The binder covers a largely helical surface of the flagellar basal body rod protein FlgB, from unclassified Lentisphaerota, where nonpolar side chains mix with polar and charged ones. The binder itself is a miniprotein of 85 residues in three helices. All structures and outcomes here come from computed models of the interface, and none is measured.

Target sequence: MALEGLIFDEGSALNNKLLELSMENQRVIANNLANADTPGYVRFKLDYQKKLASALESGDNKSIGDVKGKLVKDESGNMKLDGNNITVATEMTEMMQNSVLYSLLARSFTTRINILKSAITGTR

Starting binder: MKEEKEEVIALLERLKEAAEKLIEVVEKEEKNGGNKKYAEKKIKALKEMYELFSEYLDRFENGDFNEETLKEFLAKFLKIMAKLK

Backbone model:
Amino acid sequence: MALEGLIFDEGSALNNKLLELSMENQRVIANNLANADTPGYVRFKLDYQKKLASALESGDNKSIGDVKGKLVKDESGNMKLDGNNITVATEMTEMMQNSVLYSLLARSFTTRINILKSAITGTR
Amino acid sequence: MKEEKEEVIALLERLKEAAEKLIEVVEKEEKNGGNKKYAEKKIKALKEMYELFSEYLDRFENGDFNEETLKEFLAKFLKIMAKLK
Repeated sequence: MALEGLIFDEGSALNNKLLELSMENQRVIANNLANADTPGYVRFKLDYQKKLASALESGDNKSIGDVKGKLVKDESGNMKLDGNNITVATEMTEMMQNSVLYSLLARSFTTRINILKSAITGTR
Repeated sequence: MKEEKEEVIALLERLKEAAEKLIEVVEKEEKNGGNKKYAEKKIKALKEMYELFSEYLDRFENGDFNEETLKEFLAKFLKIMAKLK
């Protein structure tokens, strides 16, 4: 119960921020994959991880809520001859990282629904 | 019932497997003439993730599952993610 209210609670600053950032990042990943064969396409990344980590260590809900993802071109890595730098390994790595954030959120929604069901049915 | 602890444990087990498979994918793609230093950097970060998942999996299985340990996990994970960028 207490862990759910802090990390997995639908209304918490951390939960709301994780939902926001994971959804934005998933769209960025999907756009990169859709352009894997587009000549000249340079991948984008959502830059937020260092700021969110710092905000978490401070424990300040305002700092967590103020974190915003910044969309930037990522020119690192191997540039193909056509100027495209999309690789499956990179995008799969991004998807795995993003799934950590999303999976924590999905549990919060599931748990809140089950708590409401228990209150309605009277199961204890 | 500590159902949510078990769900997080199952999540970490899946993430460990994903990290292992991603290391294999990066190693195979290195043969495409890619930058070895870039591939080694990604493999190092993926191994750090595997170790982080293993550490917190053990802690959670041994009852160290609370708000503080989850925040510690998330902060450390985000720092590793930042290294991959």

Each step makes one or more substitutions in the baseline, the best design so far, and is compared with it.

## Position 15

What does L to F at position 15, in the binder's first helix, do? It is predicted to boost binding. Leucine lies against the target's M96 and V100, while the ring covers S99, V100 and S103. Its longer reach along this helix may explain the gain, and F15 joins the baseline.

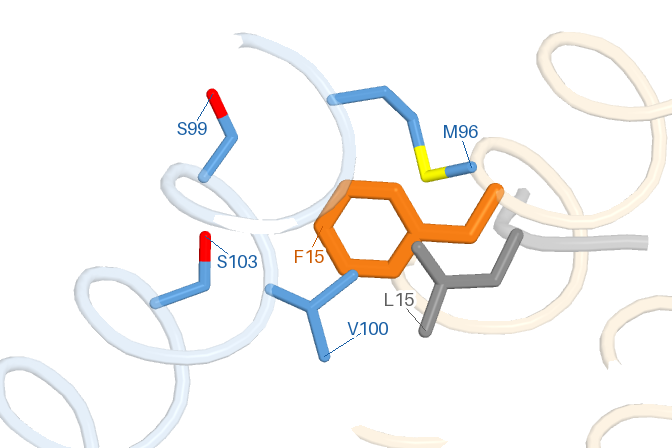
Position 15, L to F, near target M96, S99, V100 and S103, with the old side chain gray, the new one orange and target residues blue. Each close-up shows one of several predicted models, with close polar atoms joined by dashes; the text counts only contacts that most of the models share.

## Position 81

How does M to F at position 81, in the third helix, fare? Predicted binding is weaker. Methionine touches the target's Q49, Q97 and L101, but phenylalanine keeps only Q97. A flexible chain probably follows this surface better than a rigid ring, so M81 stays.

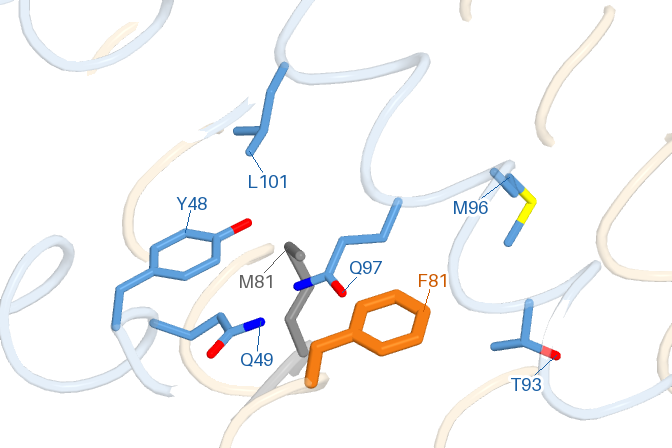
Position 81, M to F, near target Q49, Q97 and L101.

## Position 78

And L to M at position 78, a turn away? It comes out far behind in the prediction. Leucine nestles among the target's Q49, L52, A53 and L101. With methionine the complex cannot be modelled reliably, so there are no new contacts to interpret. L78 remains.

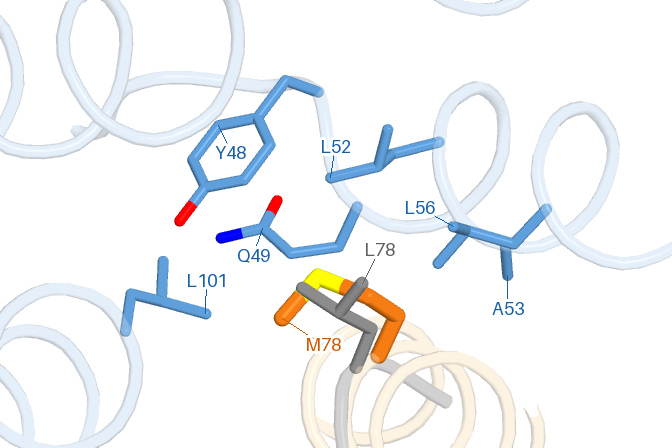
Position 78, L to M, near target Q49, L52, A53 and L101.

## Position 49

What about M to Q at position 49, in the binder's second helix? This is expected to help. Methionine simply rests against the target's Q97, whereas glutamine hydrogen bonds to it and also touches M96. An amide of similar length seems a better partner for that polar neighbor, and it is carried forward.

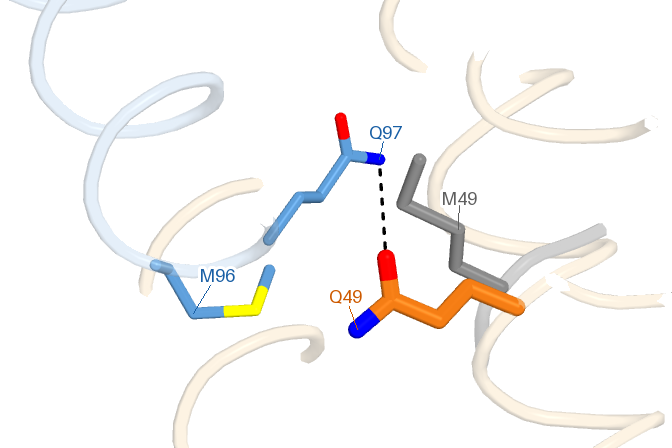
Position 49, M to Q, beside target M96 and Q97.

## Positions 22, 25 and 66

What follows from L to Y at position 22, V to A at position 25 and N to D at position 66 together? They are predicted to diminish binding. The binder shifts, and residue 22 leaves the target's M92 and M96 for A89, T90 and T93. Alanine only grazes A89, which valine covered, and the aspartate, in a loop previously without stable contact, just brushes the target's R112. Lost nonpolar contact may matter, but no single substitution can be blamed. None is kept.

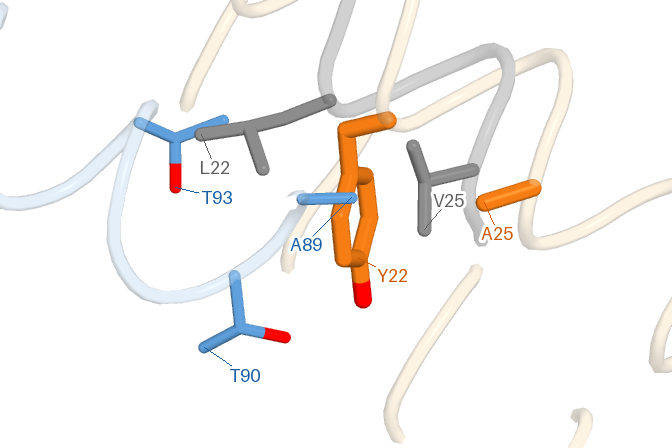
Position 22, L to Y, and position 25, V to A, near target A89, T90 and T93, with the old binder overlaid on the new pose.

## Positions 7, 75 and 85

What happens with E to F at position 7, A to I at position 75 and K to N at position 85? The combination comes out ahead in the prediction. In the first helix, F7 lies against the target's S103 and R107, where glutamate had no lasting contact in the baseline. In the third, I75 extends alanine's contact with target L56 to E57.

At the binder's tip, asparagine removes a positive charge near the target's R43 and forms hydrogen bonds with K45, Q49 and the backbone of L46. Each change is plausible chemistry, but their shares cannot be separated. All three enter the baseline.

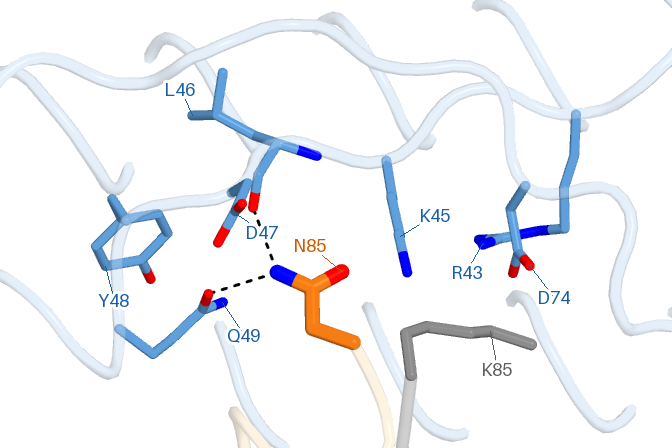
Position 85, K to N, near target R43, K45, L46 and Q49.

## Position 15 in the current baseline

With those in place, what does F to L at position 15 do? Predicted binding weakens. Leucine retains the target's M96 and V100 but lets go of S99, and the binder's second helix loses contact with T90, T93 and V100. This agrees with the first step, and F15 stays.

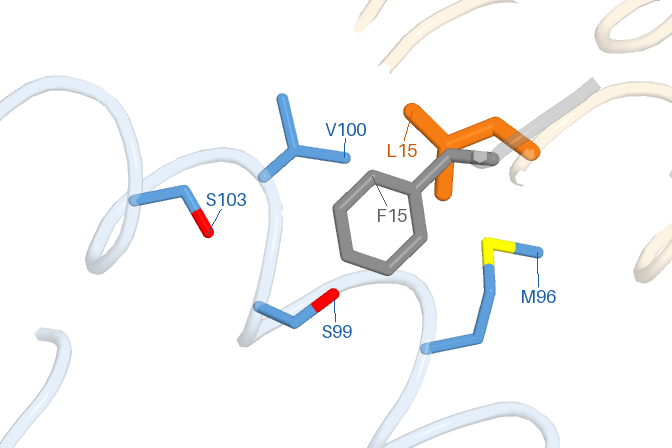
Position 15, F to L, near target M96, S99 and V100.

## Position 74

How does L to I at position 74, in the third helix, compare? Predicted binding is about the same. The side chain trades the target's L14 and L56 for I7, apparently one greasy contact for another. The baseline keeps L74.

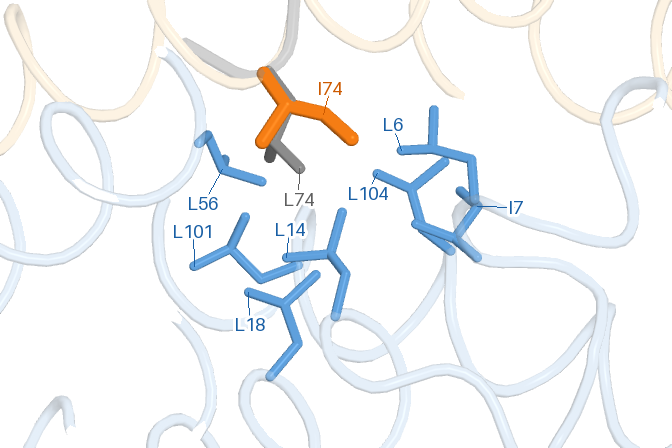
Position 74, L to I, near target I7, L14 and L56.

## Position 11

What comes of L to M at position 11, in the first helix? The prediction hardly moves. Methionine holds the target's S103 and gives up L104, while the binder's F15 picks up S103. These small shifts may cancel, and L11 is retained.

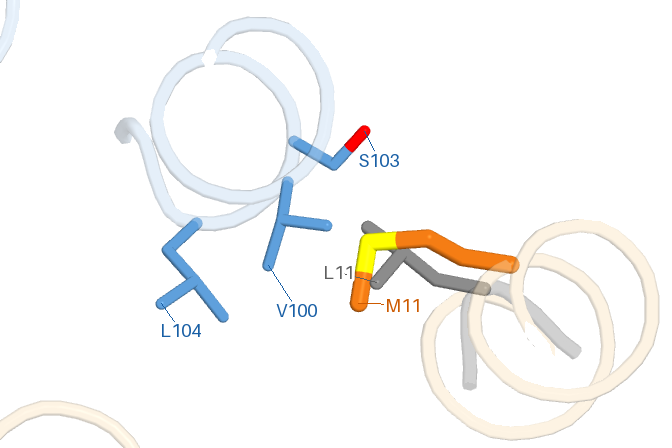
Position 11, L to M, beside target S103 and L104.

## Position 85

What is the effect of N to Q at position 85? The two designs come out level in the prediction. Glutamine still touches the target's K45 and hydrogen bonds to Q49, but the bonds to K45 and L46 disappear. Those bonds therefore seem dispensable, although N85 stays.

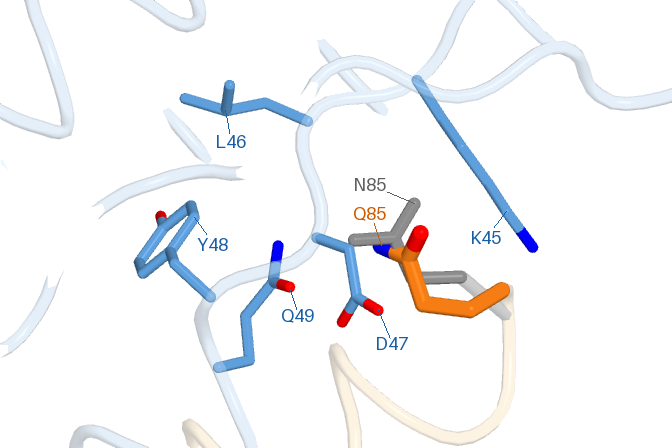
Position 85, N to Q, near target K45, L46 and Q49.

## Positions 15, 29 and 77

What do F to K at position 15, E to I at position 29 and F to L at position 77 do together? They are expected to hurt. Lysine keeps the target's M96 and V100 and hydrogen bonds to S99. Isoleucine loses glutamate's hydrogen bond to the backbone of A89, scarcely reaching that residue. In the third helix, leucine keeps V100 but drops Q97 and L101. This step alone cannot assign the cost, and the set is discarded.

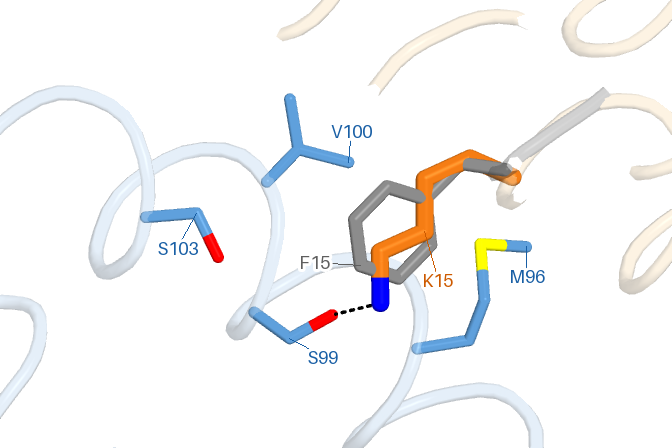
Position 15, F to K, near target M96, S99 and V100.

## Position 77

What does F to L at position 77 do alone? It is predicted to diminish binding. The ring spans the target's Q97, V100 and L101, whereas leucine reaches only V100, and the binder's Q49 loses its hydrogen bond to Q97. The ring's breadth seems to matter, and its loss could account for the previous result. F77 stays.

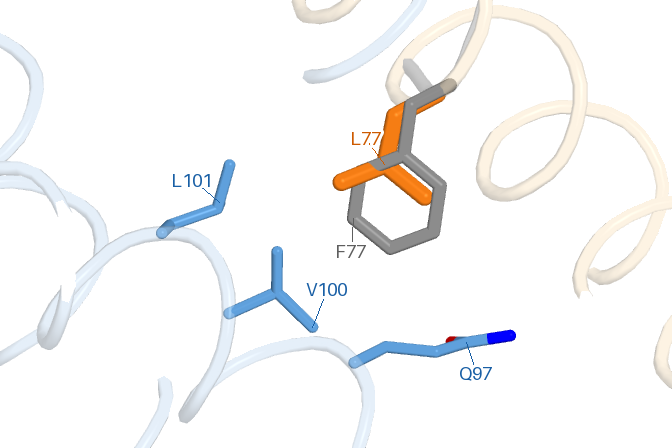
Position 77, F to L, near target Q97, V100 and L101.

## Position 78 with threonine

How about L to T at position 78? Predicted binding is far weaker. Threonine touches the same target residues as leucine, Q49, L52 and A53, so its own contacts do not explain the drop, though the hydrogen bond to Q97 is lost elsewhere. Since nonpolar methionine also fares badly, the site may need leucine's particular size and shape. L78 is kept.

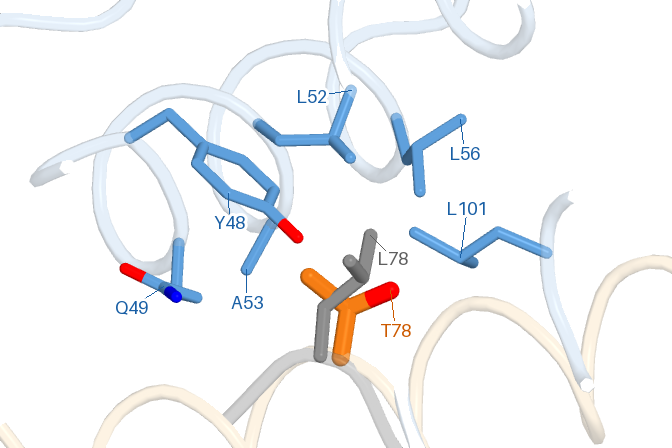
Position 78, L to T, near target Q49, L52 and A53.

## Position 22

Where does L to M at position 22 lead? Predicted binding is essentially unchanged. Methionine keeps the target's M92 and T93 and exchanges M96 for A89. Either aliphatic chain seems to serve, and the baseline retains L22.

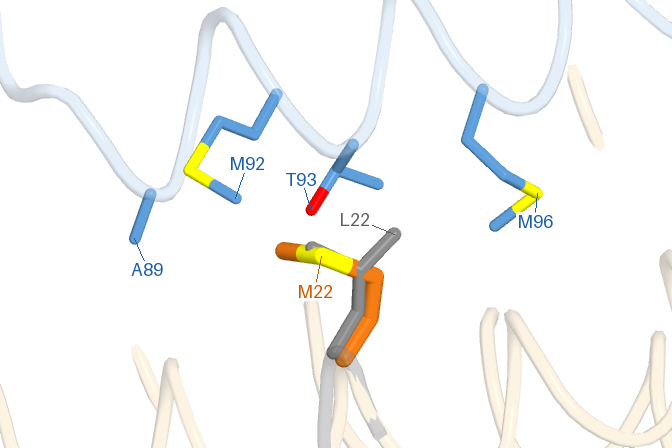
Position 22, L to M, near target A89, M92, T93 and M96.

## Position 15 with glutamine

And F to Q at position 15? It roughly ties in the prediction. Glutamine touches the target's M96 and V100, as the ring does, and hydrogen bonds to S99. Engaging S99, which leucine misses, may therefore count for more than being aromatic. Lysine reaches it too, but is never tried alone. F15 remains.

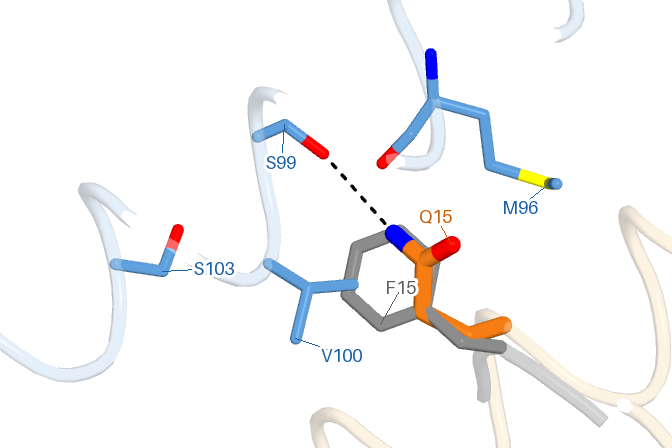
Position 15, F to Q, near target M96, S99 and V100.

## Position 26

What does V to W at position 26, late in the first helix, bring? Predicted binding is stronger. Valine only skims the target's A89, while tryptophan covers A89 and T90 and hydrogen bonds to T93. The large ring, with its NH donor, probably suits this threonine-rich edge. W26 is carried forward.

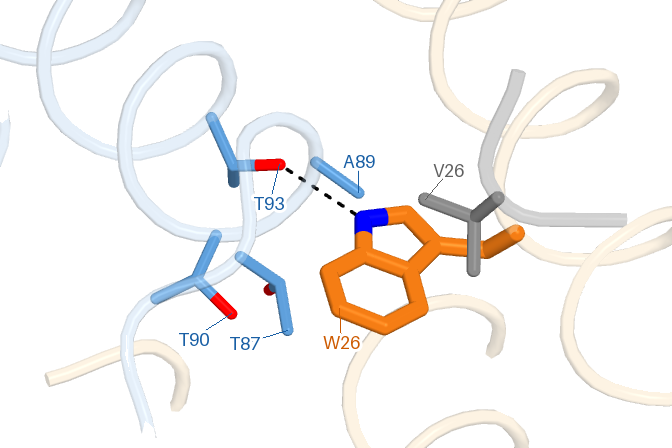
Position 26, V to W, near target A89, T90 and T93.

## The resulting design

This last baseline is the best overall and comes out far ahead of the start in the prediction, with a confidently modelled interface. It carries the new residues F7, F15, W26, Q49, I75 and N85.

Final binder: MKEEKEFVIALLERFKEAAEKLIEVWEKEEKNGGNKKYAEKKIKALKEQYELFSEYLDRFENGDFNEETLKEFLIKFLKIMAKLN

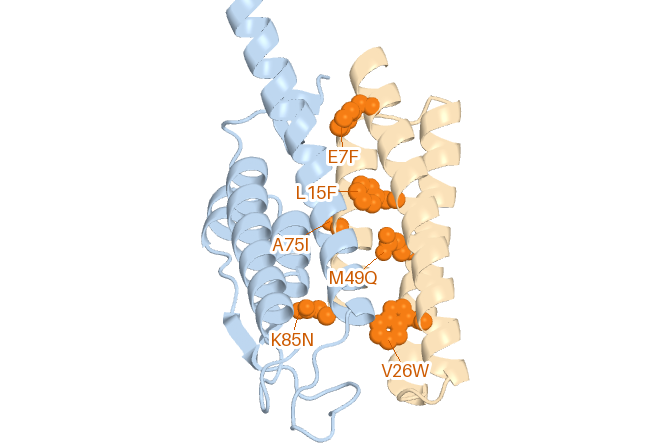
The whole final complex, with the target pale blue, the binder pale orange and side chains that differ from the start as orange spheres.

## What this target wants

The predictions favor a binder whose third helix offers closely fitting nonpolar side chains: leucine at 78 against the target's Q49, L52 and A53, phenylalanine at 77 across Q97, V100 and L101, and flexible methionine at 81 beside it.

Along the target helix from A89 to R107, they favor reach and polar complementarity: phenylalanine or glutamine at binder position 15 to engage S99, glutamine at 49 to pair with Q97, and tryptophan at 26 to cover A89 and T90 and bond to T93. F7, I75 and N85 are supported only as a group. Positions 11, 22, 74 and 85 each tolerate the conservative substitution tried.

The substitutions to avoid, by these predictions, are leucine at 15 or 77, phenylalanine at 81 and, above all, methionine or threonine at 78.